# Reading a nanobody interface on UPF0102 protein HNP73_003230

The surface this nanobody covers on its target, the alphaproteobacterial UPF0102 protein HNP73_003230, takes in an alanine-rich helix face, the edge of a neighbouring strand and the C-terminal tail. Every structure and outcome here is a computed prediction, and nothing has been measured.

Target sequence: MFTAQNFQSGIAAEELAARSYRMGGGEIRAMRWRCPEGELDMVVDLPDEIVFVEVKARRHHDPGAVTERQWARIGAAATRYLAEQTDGSRPCRFDLALVDRFGRLERIENARAFDGW

Starting nanobody: EVQLLESGGGLVQPGGSLRLSCAASGRSFSTKFMGWFRQAPGKGREFVATIFVGGGSTYYGDSVKGRFTISRDNSKNTAYLQMNSLRAEDTAVYYCAALVLPRSSDGGPTLKMYWGQGTQVTVSS

The two are predicted to dock like this:
């Protein structure tokens, strides 16, 4: 099934994002890691921290593409990932990768710190 | 330098209840998620429950859903785990964990996970 909207989503966007993080020196630890809390689109291992990347294939680049409810689920899943799949001591951050219908990628580093500094 | 202090563990009969507490303390920090994981002898850590401190959303492992309730008191930086209908298979050391945004001197909002020392829960007939 090929529509312009379907072509821009899913696997293609995740592969583009994964390539971008690898070019920046990252290693992909996991793709589409699932637990009852939610799903982590991509988990990247950098020298100093783990990066949880949410990938959105949208018609335009929009930092608000992930709702607060979605961020809460991502954060809960990340907490479980850190506890179960790492030694539990690694620093982490949350990035948003936006891919438009033309395959242009925007990376928004530290897109969510869950506020309340 | 965030410290997590757990309390409330102990010995209880099957069908009984316990309430665990986890208080976060330290200088210039903000907890974002708090939760419990448990570890029985010879097993890996198992997810029990987490709570999103800001929004109050709760999440539970399948083995405890319906029996355990996580809650929080943000004024005390404390999370609570009410454990009801306890079973022998709930026997484990329960570790409080928190995903925390510590005070940053380098300008980036990097989160870090902190762990408590663990509290023993033993369910024995």
């Amino acid at each position: 099934m090929f529509t312009a909207q379907n072509f821009q989503s899913g696997i293609a966007a995740e592969e583009l994002a994964a390539r971008s993080y690898r070019m920046g020196g990252g290693e992909i630890r996991a793709m589409r890691w699932r637990c009852p809390e939610g799903e982590l689109d991509m988990v990247v291992d950098l020298p100093d921290e783990i990066v949880f990347v949410e990938v959105k294939a949208r018609r335009h680049h929009d930092p608000g593409a992930v709702t607060e409810r979605q961020w809460a689920r991502i954060g809960a899943a990340a907490t479980r990932y850190l506890a179960e799949q790492t030694d539990g001591s690694r620093p982490c951050r949350f990035d948003l990768a936006l891919v438009d219908r033309f395959g242009r990628l925007e990376r928004i580093e530290n897109a969510r710190a869950f506020d309340g500094w | 330098e965030v410290q997590l202090l757990e309390s409330g563990g102990g010995l209880v009969q099957p069908g009984g209840s316990l309430r665990l507490s986890c208080a976060a303390s330290g200088r210039s920090f903000s907890t974002k998620f708090m939760g419990w994981f448990r570890q029985a002898p010879g097993k890996g850590r198992e997810f029990v429950a987490t709570i999103f401190v800001g929004g109050g959303s709760t999440y539970y492992g399948d083995s405890v859903k319906g029996r355990f309730t996580i809650s929080r008191d943000n004024s005390k930086n404390t999370a609570y785990l009410q454990m009801n209908s306890l079973r022998a298979e709930d026997t484990a050391v329960y570790y409080c964990a928190a995903l925390v945004l510590p005070r940053s001197s380098d300008g980036g909002p990097t989160l870090k996970m902190y762990w408590g020392q663990g509290t023993q829960v033993t369910v024995s007939s």

Residues are numbered sequentially along each chain, with no antibody numbering scheme. Each variant is built on, and compared with, the best design so far, called the parent.

## The strand edge and the helix beside it

The first variant combines Y59H, P109K and L111I. Binder Y59, in CDR2, rests against target E37, R73 and A76. In CDR3, P109 touches target N110 and A113, while L111 contacts target F94 and makes a main-chain hydrogen bond with target C92.

It ranks far worse than the parent. I111 keeps the hydrogen bond, but H59 loses target R73 and K109 only grazes target R93 and N110. Binder K32 and F33 also stop packing against target F114. Thinner packing may be the cost, though no single change can be blamed.

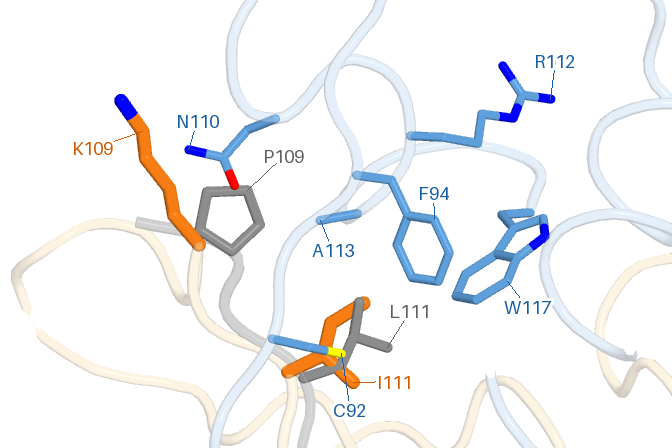
L111I and P109K near target C92, F94, N110 and A113, with old side chains gray, new ones orange and target residues blue. Throughout, dashed lines are the polar contacts of just the one model drawn; some don't hold up in repeat predictions, and the text doesn't count them.

M113T changes a CDR3 methionine that lies across T79, L82 and A83 of the target helix. The variant scores far below the parent. T113 leaves the helix and touches only target G88, which suggests that a short, polar, branched side chain cannot reach and cover this largely nonpolar patch.

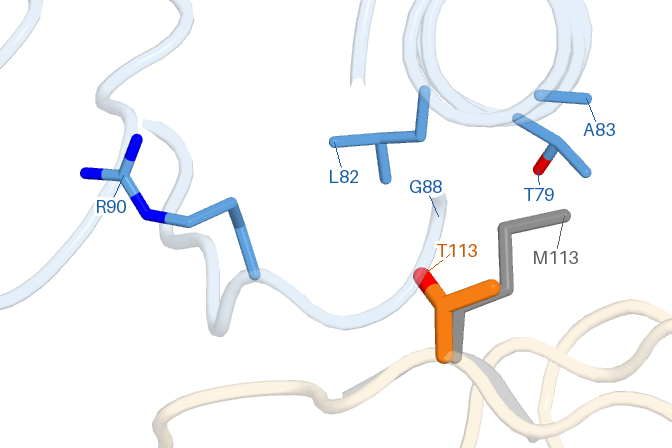
M113T beside target T79, L82, A83 and G88.

Next come L99T, T110I and L111G. Binder L99 and L111 both lean on target F94, and T110 touches target P91 and C92. The combination ranks far worse. G111 still pairs with the backbone of target C92 and T99 hydrogen bonds to target T79, but neither covers target F94, and I110 retains only target P91. Backbone pairing probably needs hydrophobic packing around it.

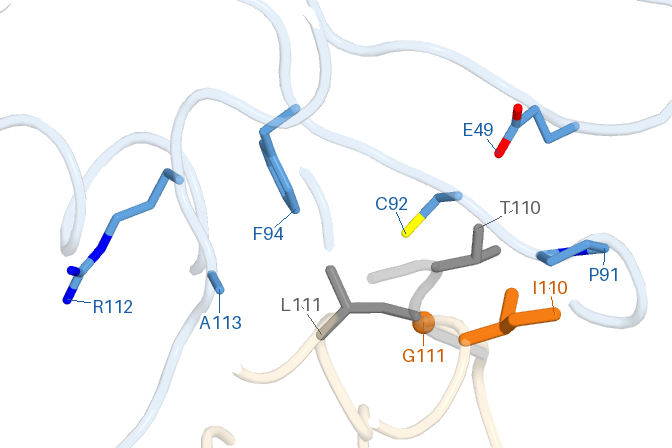
L111G and T110I with target P91, C92 and F94.

## The helix face and its surroundings

Y59L replaces the tyrosine that meets target E37, R73 and A76. This one scores below the parent. Leucine keeps target E37 and A76 but loses R73, as histidine does, so the longer reach of tyrosine may be useful here.

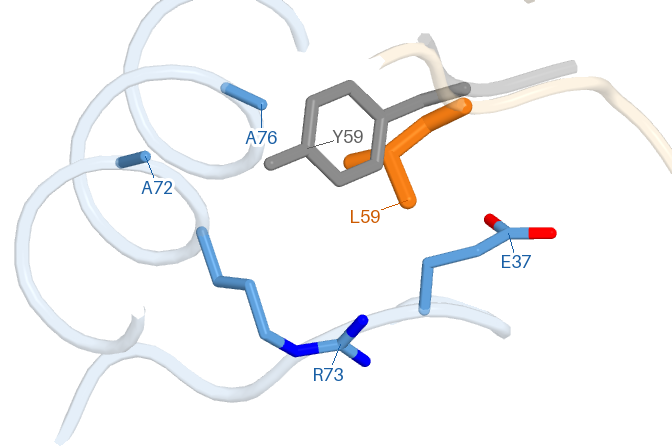
Y59L facing target E37, R73 and A76.

Another variant joins Y59Q to K32Q and P109L. Binder K32, in CDR1, lies against target F114 and hydrogen bonds to its backbone, while Y59 and P109 have the contacts already described. The result ranks worse. Q32 and L109 preserve their predecessors' contacts, whereas Q59 holds only target E37. Lost helix contact is a plausible cause, but the changes are not separated.

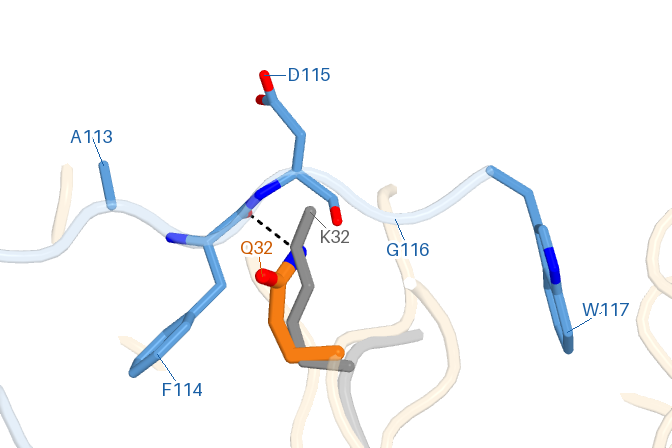
K32Q alongside target residues A113 through W117.

S104Y alters a CDR3 serine that has no lasting contact with the target. It ranks about level with the parent and is not kept. The tyrosine finds no steady partner either. The hydrogen bond from the binder's F47 backbone to target E84 disappears, as does the contact of binder W115 with target G88, so neither looks essential.

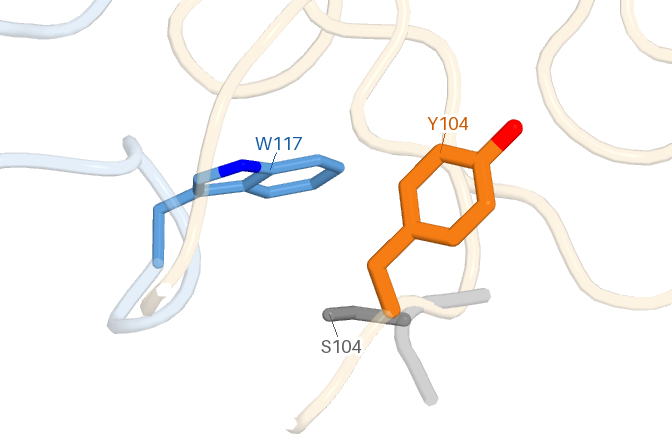
S104Y shown with target W117.

F52I changes a CDR2 ring that spans target A72 on the helix and F114 on the tail. The variant falls far below the parent. I52 touches target A72 and A76 but misses F114, against which binder K32 no longer packs either. The likely loss is a broad, flat side chain that can meet helix and tail together.

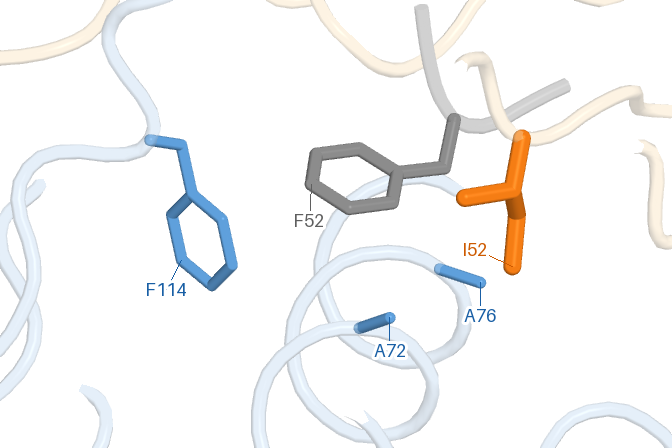
F52I among target A72, A76 and F114.

F33W enlarges the CDR1 ring lying over target A72, G75, A76 and F114. It ranks worse. W33 gives up target A76, and new contacts from binder Y59 and L111 do not make up the difference. The shallow surface formed by glycine and alanines may simply fit a phenyl ring better than a bulkier indole.

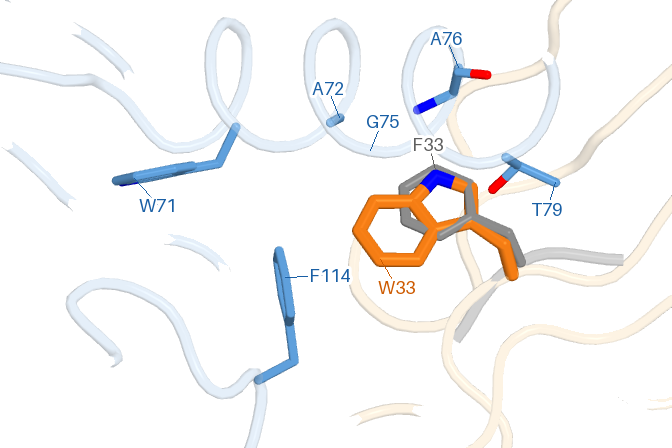
F33W over target A72, G75, A76 and F114.

## The C-terminal tail

P102I replaces a CDR3 proline that makes no steady target contact. The variant scores above the parent and takes its place, so P102I is carried forward.

I102 itself only brushes target W117. Around it, however, binder R103 now lies against target W117, K32 gains a hydrogen bond to the backbone of target G116, and L111 adds packing on target C92. Proline restricts the backbone, so removing it may let the loop settle against the tail. A change can apparently act through other residues while making little contact of its own.

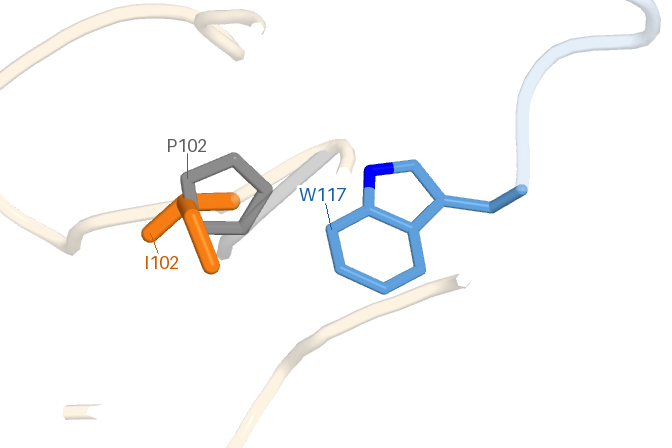
P102I shown with target W117.

On this parent, K32Y replaces the lysine that touches target F114 and hydrogen bonds to the backbones of target F114 and G116. It ranks worse. Y32 still touches target F114 but forms neither bond, and binder F33, F52 and L101 lose contacts with the tail. A new salt bridge between binder R103 and target D115 seems too little to offset that.

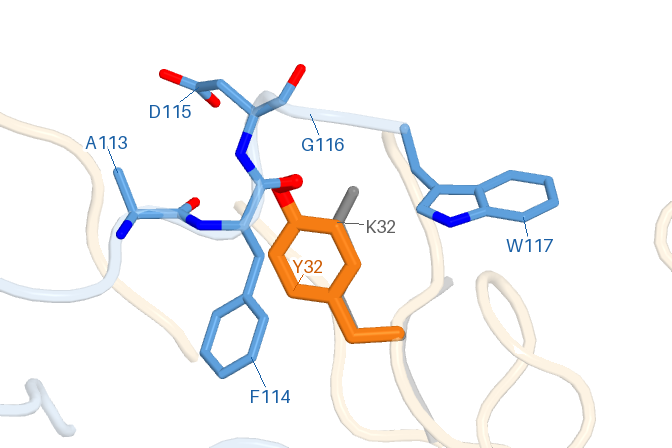
K32Y near target F114, D115, G116 and W117.

F29Y, K32R and L111P arrive together. Binder F29 grazes target W117, K32 holds the tail backbone, and L111 touches target C92, F94 and F114. The set scores far below the parent.

Y29 has no steady contact, R32 loses the bond to target G116, and P111 loses target F114. A main-chain bond to target C92 persists in the model, although proline has no amide hydrogen to donate and generally suits strand pairing poorly. Both the strand edge and the tail could contribute to the drop.

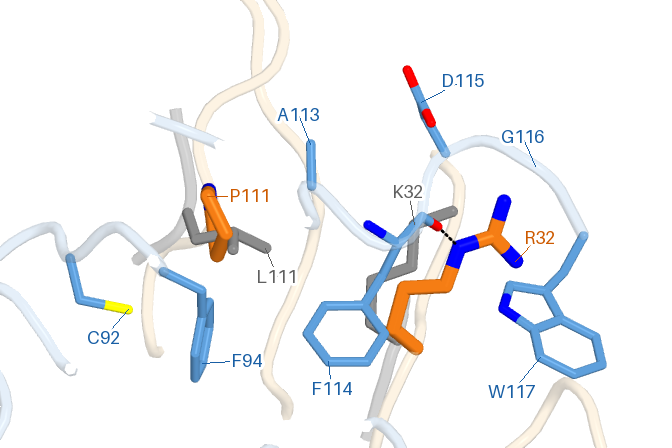
L111P and K32R with target C92, F94, F114 and G116.

The next variant carries F52L, L101W and K112D. Binder F52 bridges target A72 and F114, L101 touches target G116 and W117, and K112 rests on target P91. It ranks far worse.

L52 keeps only target A72, W101 shifts to target F114, and D112 stays on target P91. The bond from binder K32 to target G116 and the contact of binder R103 with target W117 both vanish. The shortened reach at position 52 echoes F52I, though the extra bulk and reversed charge may also matter.

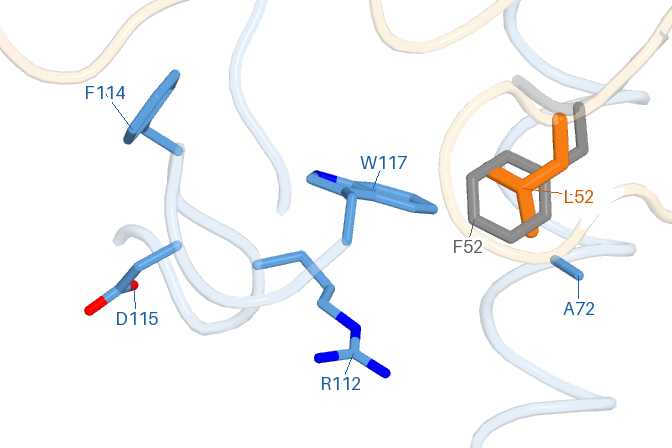
F52L with target A72, F114 and W117.

## Between helix and strand

L99Y, K112Q and M113F change CDR3 residues that touch, respectively, target F94, target P91, and target T79 and L82. This variant scores far below the parent. The prediction cannot place the nanobody reliably, so there are no new contacts to interpret. Crowding by the larger rings is possible, but remains a guess.

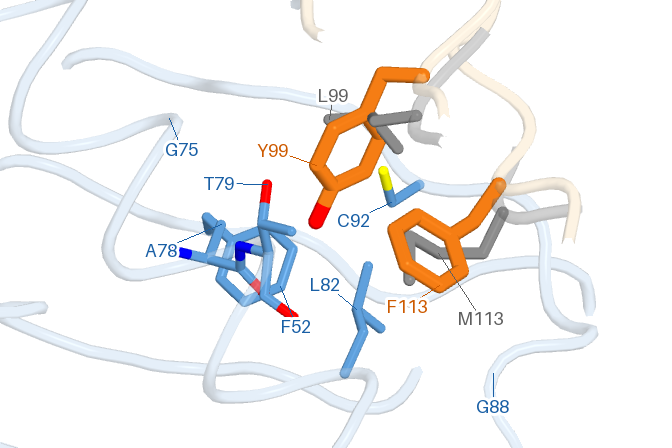
L99Y and M113F with target G75, T79, L82 and C92.

P109F, L111F and M113L affect the same loop. In this parent, P109 has no steady contact, L111 touches target C92, F94 and F114, and M113 sits on target T79 and L82. The combination ranks better and becomes the parent, with all its changes retained.

F111 keeps the main-chain bond to target C92 and spreads across target C92, F94, R112, A113 and W117. F109 meets target F114, and its backbone hydrogen bonds to target N110. L113 covers target L82 and A83, and binder T110 gains a bond to the backbone of target C92. At the tail, binder F33 and F52 now reach target W117, while K32 loses its hydrogen bonds. Broader nonpolar packing probably outweighs that loss, but the credit belongs to the set.

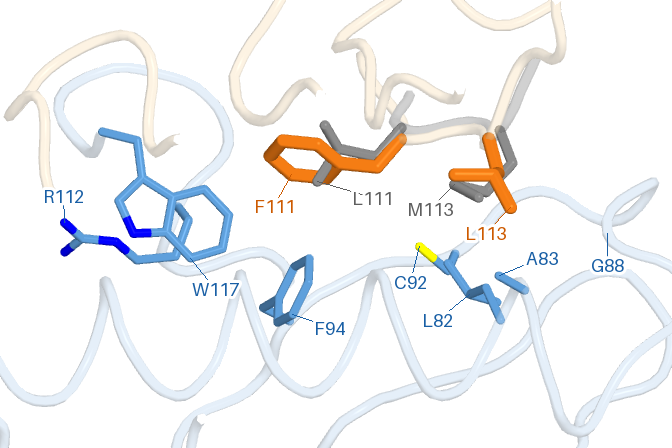
L111F and M113L among target L82, A83, C92, F94 and W117.

## Along the helix

F33P, Y59F and L113Y come next. Binder F33 covers target A72, G75, A76 and W117, Y59 touches target E37 and A76, and L113 lies on target L82 and A83. The variant ranks far worse, and no trustworthy bound arrangement emerges. Trading a well-packed ring for proline is a natural suspect, as is the bulk at 113, but contacts cannot settle the question. Y59F cannot be judged separately.

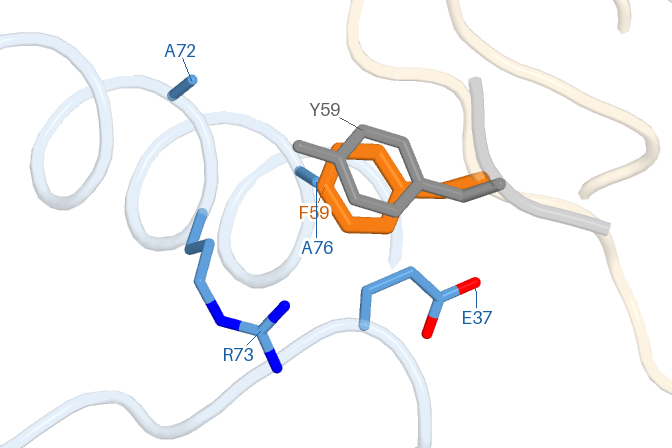
Y59F facing target E37, A72, R73 and A76.

T50I, F52N and L99D make up another variant. Binder T50 lightly touches target A76 and T79, F52 spans target A72 and W117, and L99 leans on target F94. It scores far below the parent.

I50 settles on target A76, but N52 only skims target W117. D99 leaves target F94, hydrogen bonds to target T79 and touches target W117. Lost hydrophobic cover and the cost of partly burying a charge are likely contributors.

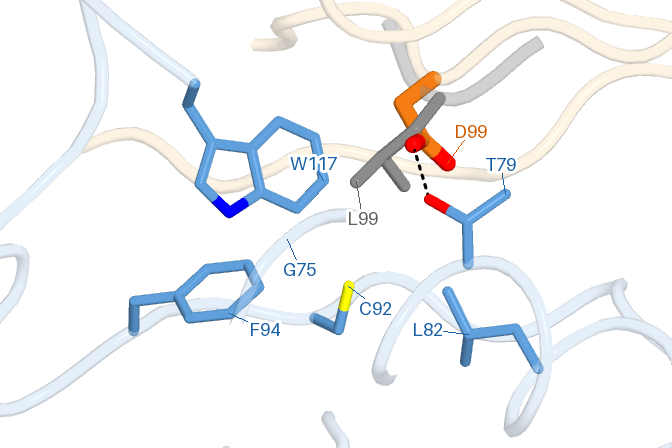
L99D surrounded by target T79, L82, F94 and W117.

## The whole interface

The best design carries P102I, P109F, L111F and M113L, all in CDR3. It ranks far better than the starting nanobody, and its interface is predicted with confidence.

Final nanobody: EVQLLESGGGLVQPGGSLRLSCAASGRSFSTKFMGWFRQAPGKGREFVATIFVGGGSTYYGDSVKGRFTISRDNSKNTAYLQMNSLRAEDTAVYYCAALVLIRSSDGGFTFKLYWGQGTQVTVSS

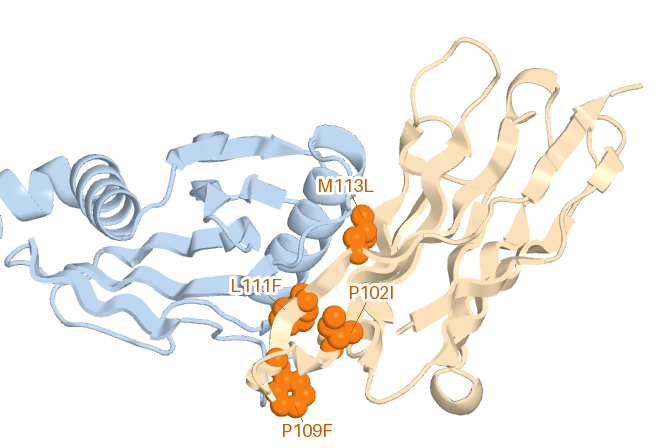
The final complex, with the target pale blue, the binder pale orange and side chains that differ from the start as orange spheres.

On the helix, the predictions favor phenylalanine at binder 33 and 52, covering small residues around target A72 while reaching the aromatic tail. They prefer tyrosine at 59, and a medium-sized nonpolar side chain, leucine or methionine, at 113 against target L82 and A83.

At the strand edge, they favor main-chain pairing between binder 111 and target C92, with binder L99 and F111 covering target F94. Near the tail, they favor isoleucine over proline at binder 102, and phenylalanine at 109, although the evidence for F109, F111 and L113 is joint. Binder K32 is preferred to tyrosine, but its hydrogen bonds appear dispensable.

The single changes argue against threonine at binder 113, isoleucine at 52, leucine at 59 and tryptophan at 33. Less directly, the combined changes argue against polar residues at 52 or 99, aromatic rings at 113, glycine at 111, and proline at 33 or 111.